Sequence changes in an antibody Fv modelled against a ribosome hibernation promoting factor

The target, a ribosome hibernation promoting factor from the PVC group of bacteria (possibly a single domain of it), has the sequence: MQVSITGRHLNVTDNVKAHVEEKLERCLGVFPRIETIRVILDQEARENVSEVIIQASNHIRVTAKERSENLYDAIDRSIEHAERQMRKERDKVQDHHK

The starting Fv, with its heavy chain (HC) and light chain (LC) each numbered sequentially, is: VH: QVQLQESGPGLVKPSETLSLTCTVSGGFLFKSRILWGWIRQPPGKGLEWIGSISHSGRTYYNPSLKSRVTISVDTSKNQFSLKMNSMTAADTAVYYCARGFQFNLPSPGIVGNASLNYWGQGTLVTVSS VL: QSALTQPPSVSGAPGQRVAISCTGSSANIGAGNVVHWYQQLPRTAPKLLIYGNQFRWSGVPDRFSGSQSGTSASLVITGLQPEDEADYFCQSLDNSLNAWVFGTGTKVTVL

Structure prediction before any mutation:
């Protein structure tokens, strides 16, 4: 599995990267079929944006994007949103393959 | 949910070797950030780091204990172990295993900065004749 | 003497604000090494409270906050609750020792 964290118009410090990775592990580490996770962080004026893009096996692709004046709030909400979408996709697969 | 459980004897005679095992359940995503740690706490006292081992088997020891301590990992059994030689009454403590998540990846010979985000319940080890 | 020093105790009434200092040196906190905080309730294992100076661990109420400046760190509890009565420890990396070091510990008493 590959994970990338990139910043647009902001410097992704070691503390931000560690927080993102800790949150990804807690929220998404339970999904064994994930192949890639991309986290794109952006800052314009007083708005921070966090976008999470997940690709998993069986052609599953999930995206979540959140905005906040607080960067860590945007990060947390985007990862939690992506987690909810991943559960939804897992439930669809279980419903069709039993 | 990551869970850790210590196992081993609660009583050790002076000069003998303490042997503890920590069994880990639950998954993890970022193997390179994981350190498995042993921490002890004498009754009524503070916390002391004993040592850590990476998922790949690289060890890091508290310099004050290094001569007496060996930590090992068996990833096939999801276990890591502590051996501490030459136990004395001063080594009486609650022994904890814990999972560390690194903020600074370690270099060869240099332990990284990590938070201990999951702990076992601890086991009291008494050193007495 | 521990590499990280904390006051032995602090106290406050329910609803009040308490602050716990963690004083280090240029070898640890002053070297830019982040600080983590643990809560230890009586007769239980420590649990992670704050990591990376300021990030709350899962399930930690927002009345807990952490900060770092210079060679020191601080844990602040606002709106103090009876269940906050516990021992609190800071932790960081000490570069000169090449070791994880814990603070001396602070007992928080709720009056």
């Amino acid at each position: 599995m590959q994970v990338s964290i990139t910043g647009r118009h902001l410097n992704v410090t070691d503390n931000v990267k560690a927080h993102v990775e800790e949150k990804l592990e807690r929220c998404l580490g339970v999904f064994p079929r994930i192949e890639t996770i991309r986290v794109i962080l952006d800052q314009e004026a007083r708005e921070n944006v966090s976008e999470v893009i997940i690709q998993a096996s069986n052609h599953i692709r999930v995206t979540a994007k959140e905005r906040s004046e607080n960067l860590y709030d945007a990060i947390d909400r985007s990862i939690e949103h992506a987690e909810r979408q991943m559960r939804k996709e897992r439930d669809k697969v279980q419903d069709h393959h039993k | 949910q990551v869970q850790l459980q210590e196992s081993g004897p609660g009583l050790v005679k002076p000069s003998e070797t303490l042997s503890l095992t920590c069994t880990v359940s639950g998954g993890f995503l970022f193997k390179s950030r994981i350190l498995w740690g042993w921490i002890r706490q004498p009754p009524g006292k503070g916390l002391e780091w004993i040592g850590s081992i990476s998922h790949s088997g690289r060890t890091y020891y508290n310099p004050s204990l290094k001569s007496r301590v060996t930590i090992s990992v068996d990833t096939s059994k999801n276990q890591f172990s502590l051996k501490m030689n030459s136990m004395t009454a001063a080594d009486t403590a609650v022994y904890y295993c814990a999972r560390g998540f690194q903020f600074n990846l370690p270099s060869p010979g240099i332990v990284g900065n990590a938070s201990l985000n999951y702990w076992g319940q601890g086991t009291l080890v008494t050193v007495s004749s | 003497q521990s590499a990280l020093t904390q006051p032995p105790s602090v106290s406050g009434a329910p609803g009040q604000r308490v602050a716990i200092s963690c004083t280090g040196s240029s070898a640890n906190i002053g070297a830019g090494n982040v600080v983590h905080w643990y809560q230890q309730l009586p007769r239980t294992a420590p649990k992670l409270l704050i990591y990376g100076n300021q990030f709350r661990w899962s399930g930690v109420p927002d009345r807990f906050s952490g900060s770092q400046s210079g060679t020191s760190a601080s844990l602040v509890i606002t709106g103090l609750q009876p269940e906050d009565e516990a021992d609190y420890f800071c932790q960081s990396l000490d570069n000169s020792l090449n070791a994880w070091v814990f603070g001396t510990g602070t007992k928080v008493t709720v009056l």

All structures and binding effects described here are computed predictions, not measurements.

Step 1 applies HC R99T, exchanging a long, positive side chain in CDR-H3 for a short, neutral one. The parent, which is the starting design, has no reliable binding pose, so the partners of HC Arg99 are unknown. The change is predicted to be harmful. The variant cannot be placed reliably either, so any cost of the lost charge is conjecture.

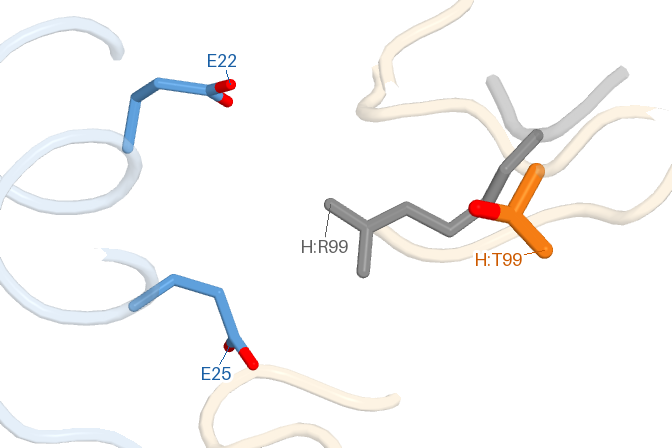
HC R99T near target Glu22 and Glu25, with the old side chain in gray, the new one in orange and target residues in blue. The close-ups each come from a single predicted structure, whose polar contacts are dashed; the discussion ignores those that don't recur across predictions.

Step 2, HC F30R, puts a charge in place of a CDR-H1 aromatic ring with no established contacts. The prediction is that this is harmful. The pose remains uncertain, although a need for nonpolar surface here would fit the result.

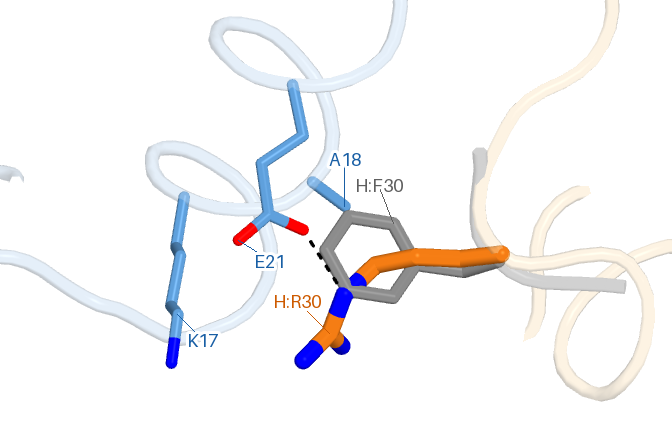
HC F30R with target Lys17, Ala18 and Glu21, the old binder overlaid on the new pose.

In step 3, LC V34Q replaces a small, branched CDR-L1 residue, whose partners are unknown, with a longer amide. This is predicted to be harmful, and no dependable contacts emerge to explain why.

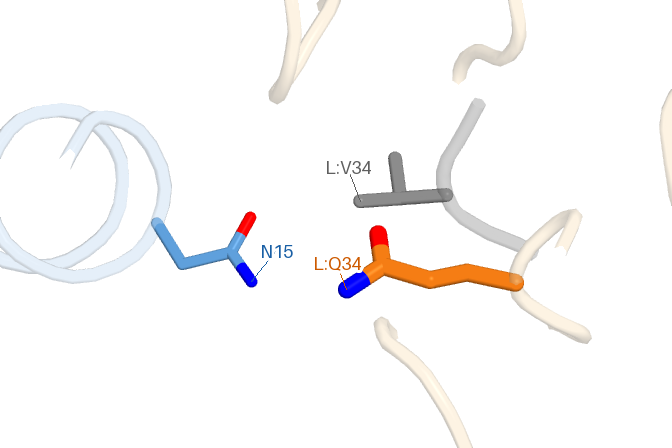
LC V34Q and target Asn15.

Step 4 combines HC F28L and HC L29T at adjacent CDR-H1 positions, neither with defined contacts. Together they are predicted to be harmful, and the binding mode stays unresolved. Both reduce hydrophobic bulk, but their effects cannot be separated.

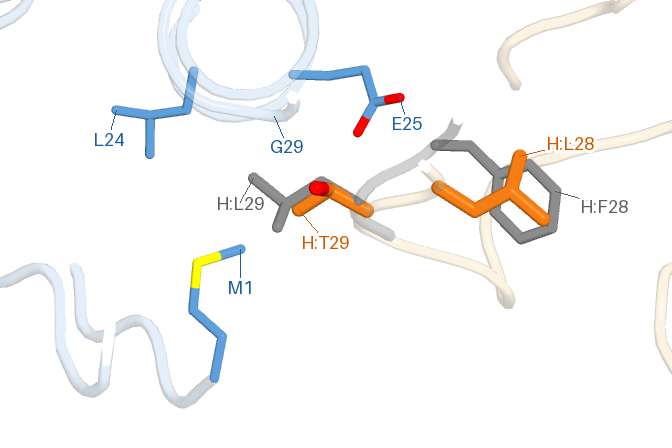
HC F28L and HC L29T with target Met1, Leu24, Glu25 and Gly29.

Step 5 returns to HC Phe28, still without known partners, and introduces a flexible, positive side chain through HC F28K. A harmful effect is predicted. No clear pose results, but both replacements so far remove the ring, which may be useful to the loop.

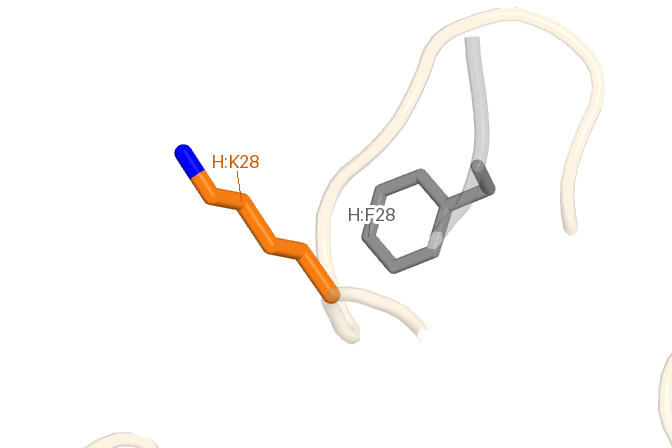
HC F28K, with the old binder overlaid on the new pose and no target residue close enough to draw.

Step 6 pairs HC L29R in CDR-H1 with LC Y51L in the framework next to CDR-L2. Neither original residue has assignable contacts. The combination is predicted to be harmful and leaves the pose undetermined. The cost could come from charging a nonpolar position, from losing the phenol ring, or from both.

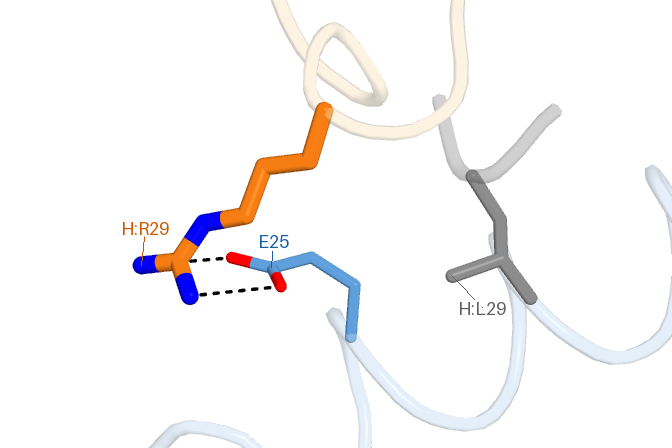
HC L29R and target Glu25, the old binder overlaid on the new pose.

In step 7, HC F30Y adds a hydroxyl in CDR-H1 while HC F101V removes a ring from CDR-H3. What the two phenylalanines touch in the parent is unclear. Modelling marks the pair as harmful, without a trustworthy pose or a way to apportion the effect.

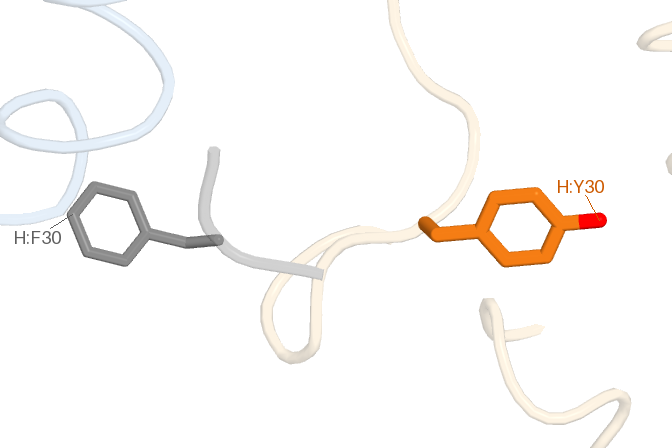
HC F30Y, with the old binder overlaid on the new pose and no target residue within drawing range.

Step 8 enlarges one aromatic residue with HC F30W and removes another with LC Y51T, both at positions with unresolved contacts. The result is predicted to be harmful, and placement is again uncertain. Neither position has gained from replacement, though only HC Phe30 has been changed on its own.

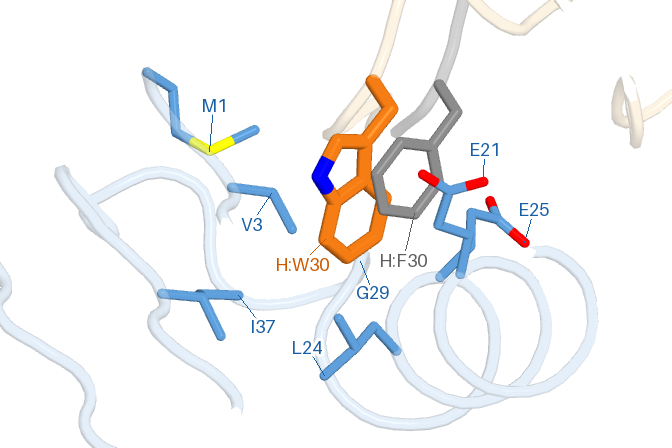
HC F30W with target Met1, Val3, Glu21, Leu24, Glu25, Gly29 and Ile37.

Step 9, HC R33Y, trades a CDR-H1 arginine with unknown partners for a neutral aromatic residue. It is predicted to be harmful. The variant has no firm pose, but together with step 1 it tentatively suggests that these positive charges are useful.

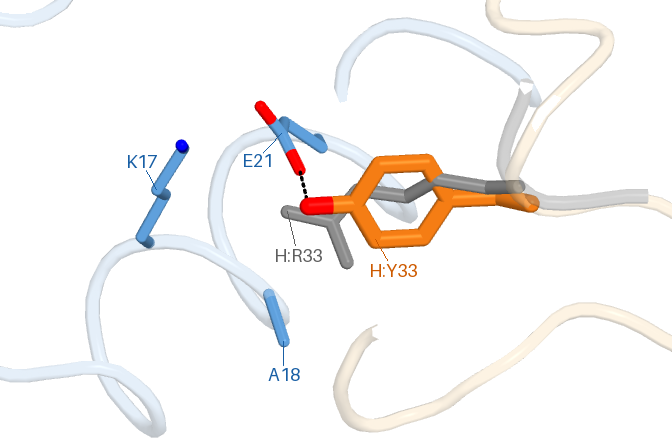
HC R33Y with target Lys17, Ala18 and Glu21.

Step 10 introduces a ring in CDR-H3 with HC R99F and removes one from CDR-L2 with LC F55M. Contacts are undefined for both parent residues. The predicted effect is harmful, with the pose still unsettled. Loss of HC Arg99, shared with step 1, may contribute, but LC Met55 could too.

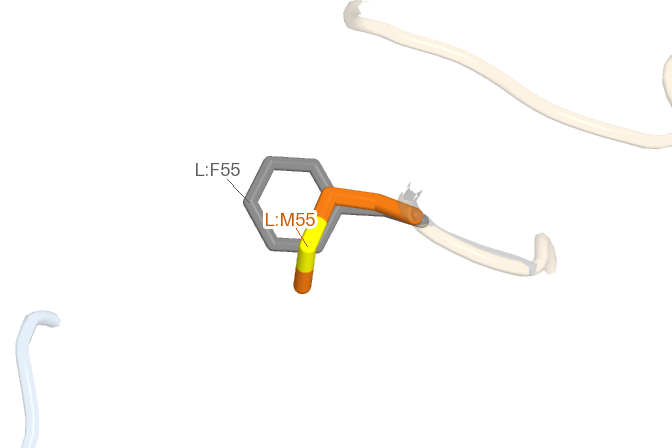
LC F55M, with the old binder overlaid on the new pose and no target residue near enough to show.

Step 11 makes the single change LC F55Y, adding a hydroxyl to a ring with no assigned partners. Even this conservative change is predicted to be harmful. No reliable contacts account for it, though a preference for a nonpolar ring would fit both variants at this position.

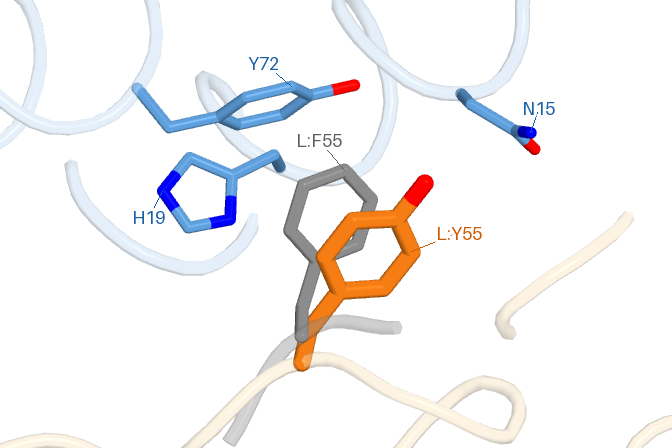
LC F55Y with target Asn15, His19 and Tyr72.

Step 12 combines HC R58N in CDR-H2 with LC S58G in CDR-L2, where neither old residue has defined contacts. The pair is predicted to be helpful and becomes the parent. Contacts can now be assigned: LC Gly58 grazes target Arg26, while HC Asn58 has no persistent partner. Glycine may let the backbone approach the target more closely, but neither change is tested alone, so neither can take the credit.

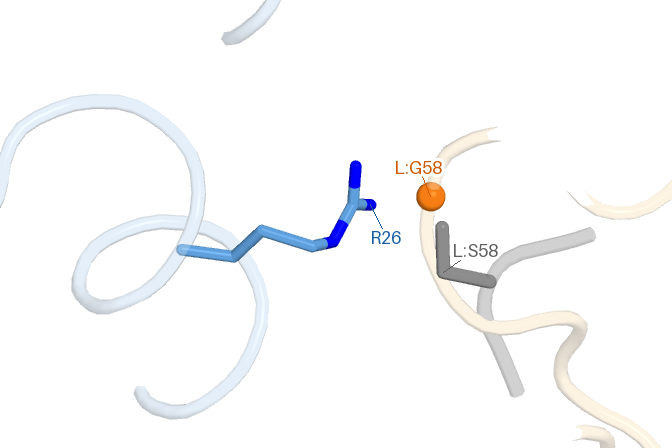
LC S58G and target Arg26.

Step 13, HC W36F, shrinks an aromatic residue at the end of CDR-H1 that makes no sustained contact with the target. This is predicted to be very helpful, and it is carried forward. HC Phe36 also stays clear of the target. Elsewhere, HC Ile34 gains packing against target Glu25 and HC Asn117 gains a hydrogen bond to target Glu22, while HC Arg33 stops packing against target Glu21. The effect is probably indirect, with the smaller ring letting nearby loops settle differently.

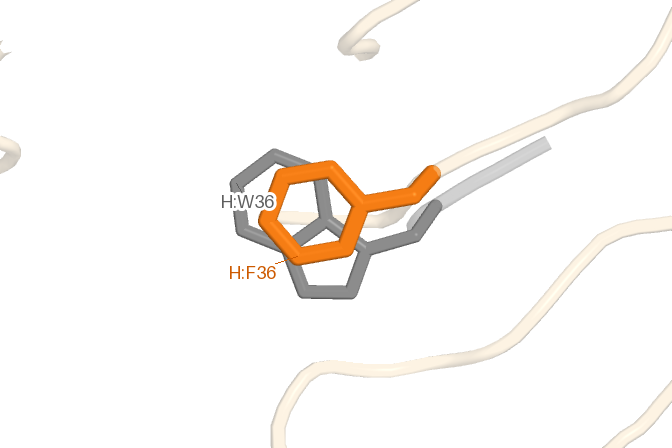
HC W36F, with no target residue close enough to draw.

In step 14, HC I110R replaces a hydrophobic CDR-H3 residue that has no lasting target contact with a charged one. The change is predicted to be helpful and joins the parent. HC Arg110 finds no stable partner either, and the HC Ile34 and HC Asn117 contacts gained in step 13 disappear. The contacts therefore do not explain the gain. Arginine may suit an exposed position better, or be drawn from a distance toward the target's glutamates.

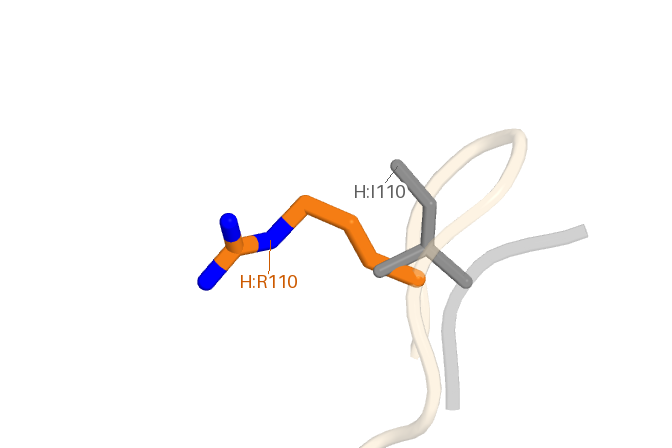
HC I110R, with no target residue within drawing range.

Step 15, HC F28W, enlarges a ring that lightly brushes target Glu25 and Gly29. The larger residue is predicted to be harmful, and the parent is retained. HC Trp28 keeps only the marginal contact with target Glu25. HC Leu29 gains packing on target Leu24 and HC Asn117 regains its hydrogen bond to target Glu22, but HC Arg33 loses its packing on target Ala18 and LC Gly58 loses a backbone hydrogen bond to target Arg26. The indole may shift the Fv on the target. With the leucine and lysine variants, this suggests that phenylalanine's size and shape suit the position.

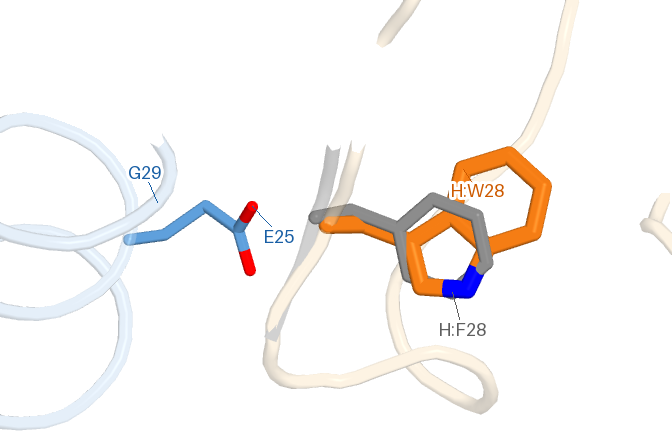
HC F28W with target Glu25 and Gly29.

The best design is the product of step 14 and carries HC W36F, HC R58N, HC I110R and LC S58G. It has a confidently modelled interface and is predicted to bind far better than the starting Fv. Its sequence is: VH: QVQLQESGPGLVKPSETLSLTCTVSGGFLFKSRILFGWIRQPPGKGLEWIGSISHSGNTYYNPSLKSRVTISVDTSKNQFSLKMNSMTAADTAVYYCARGFQFNLPSPGRVGNASLNYWGQGTLVTVSS VL: QSALTQPPSVSGAPGQRVAISCTGSSANIGAGNVVHWYQQLPRTAPKLLIYGNQFRWGGVPDRFSGSQSGTSASLVITGLQPEDEADYFCQSLDNSLNAWVFGTGTKVTVL

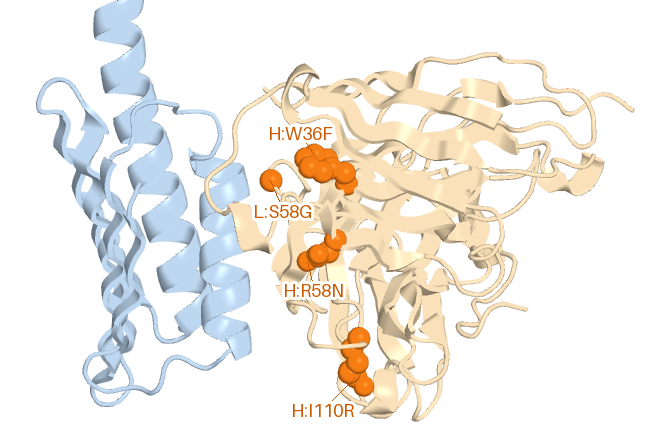
The final complex, with the target in pale blue, the binder in pale orange and side chains that differ from the start as orange spheres.

The predictions favor a binder that covers the target's helical stretch from Asn15 to Leu28 and meets its glutamates with positive or polar groups. HC Arg33 forms a salt bridge with target Glu21 and packs on target Ala18, HC Arg99 forms a salt bridge with target Glu25, and HC Ser115 hydrogen bonds to target Glu22. These pairings may explain why removing either arginine is unfavorable. The backbones of HC Leu29 and HC Phe30 also hydrogen bond to target Glu25.

Around these polar contacts, the models favor hydrophobic and aromatic side chains. HC Leu29 lies against target Met1, Glu25, Leu28 and Gly29, and HC Phe30 against target Val3, Glu21, Leu24 and Glu25. HC Phe101 covers all three glutamates, probably along their nonpolar stems, and HC Phe103 rests on target Asn15 and Ala18. LC Tyr51 packs on target His19 and Glu22 and hydrogen bonds to the histidine, which neither leucine nor threonine could reproduce in full. LC Phe55 contacts target His19 and Tyr72, while target Arg26 is held by LC Trp57 and the backbone of LC Gly58.

Away from direct contact, the predictions favor phenylalanine at HC 36 and arginine at HC 110, along with HC Asn58 as tested together with LC Gly58. They disfavor neutralizing HC Arg33 or Arg99, putting positive charge at HC 28 or 30, enlarging HC Phe28, adding a hydroxyl to LC Phe55 and replacing LC Val34 with glutamine. Most of these cautions come from variants without reliable poses, so their structural explanations remain inferences.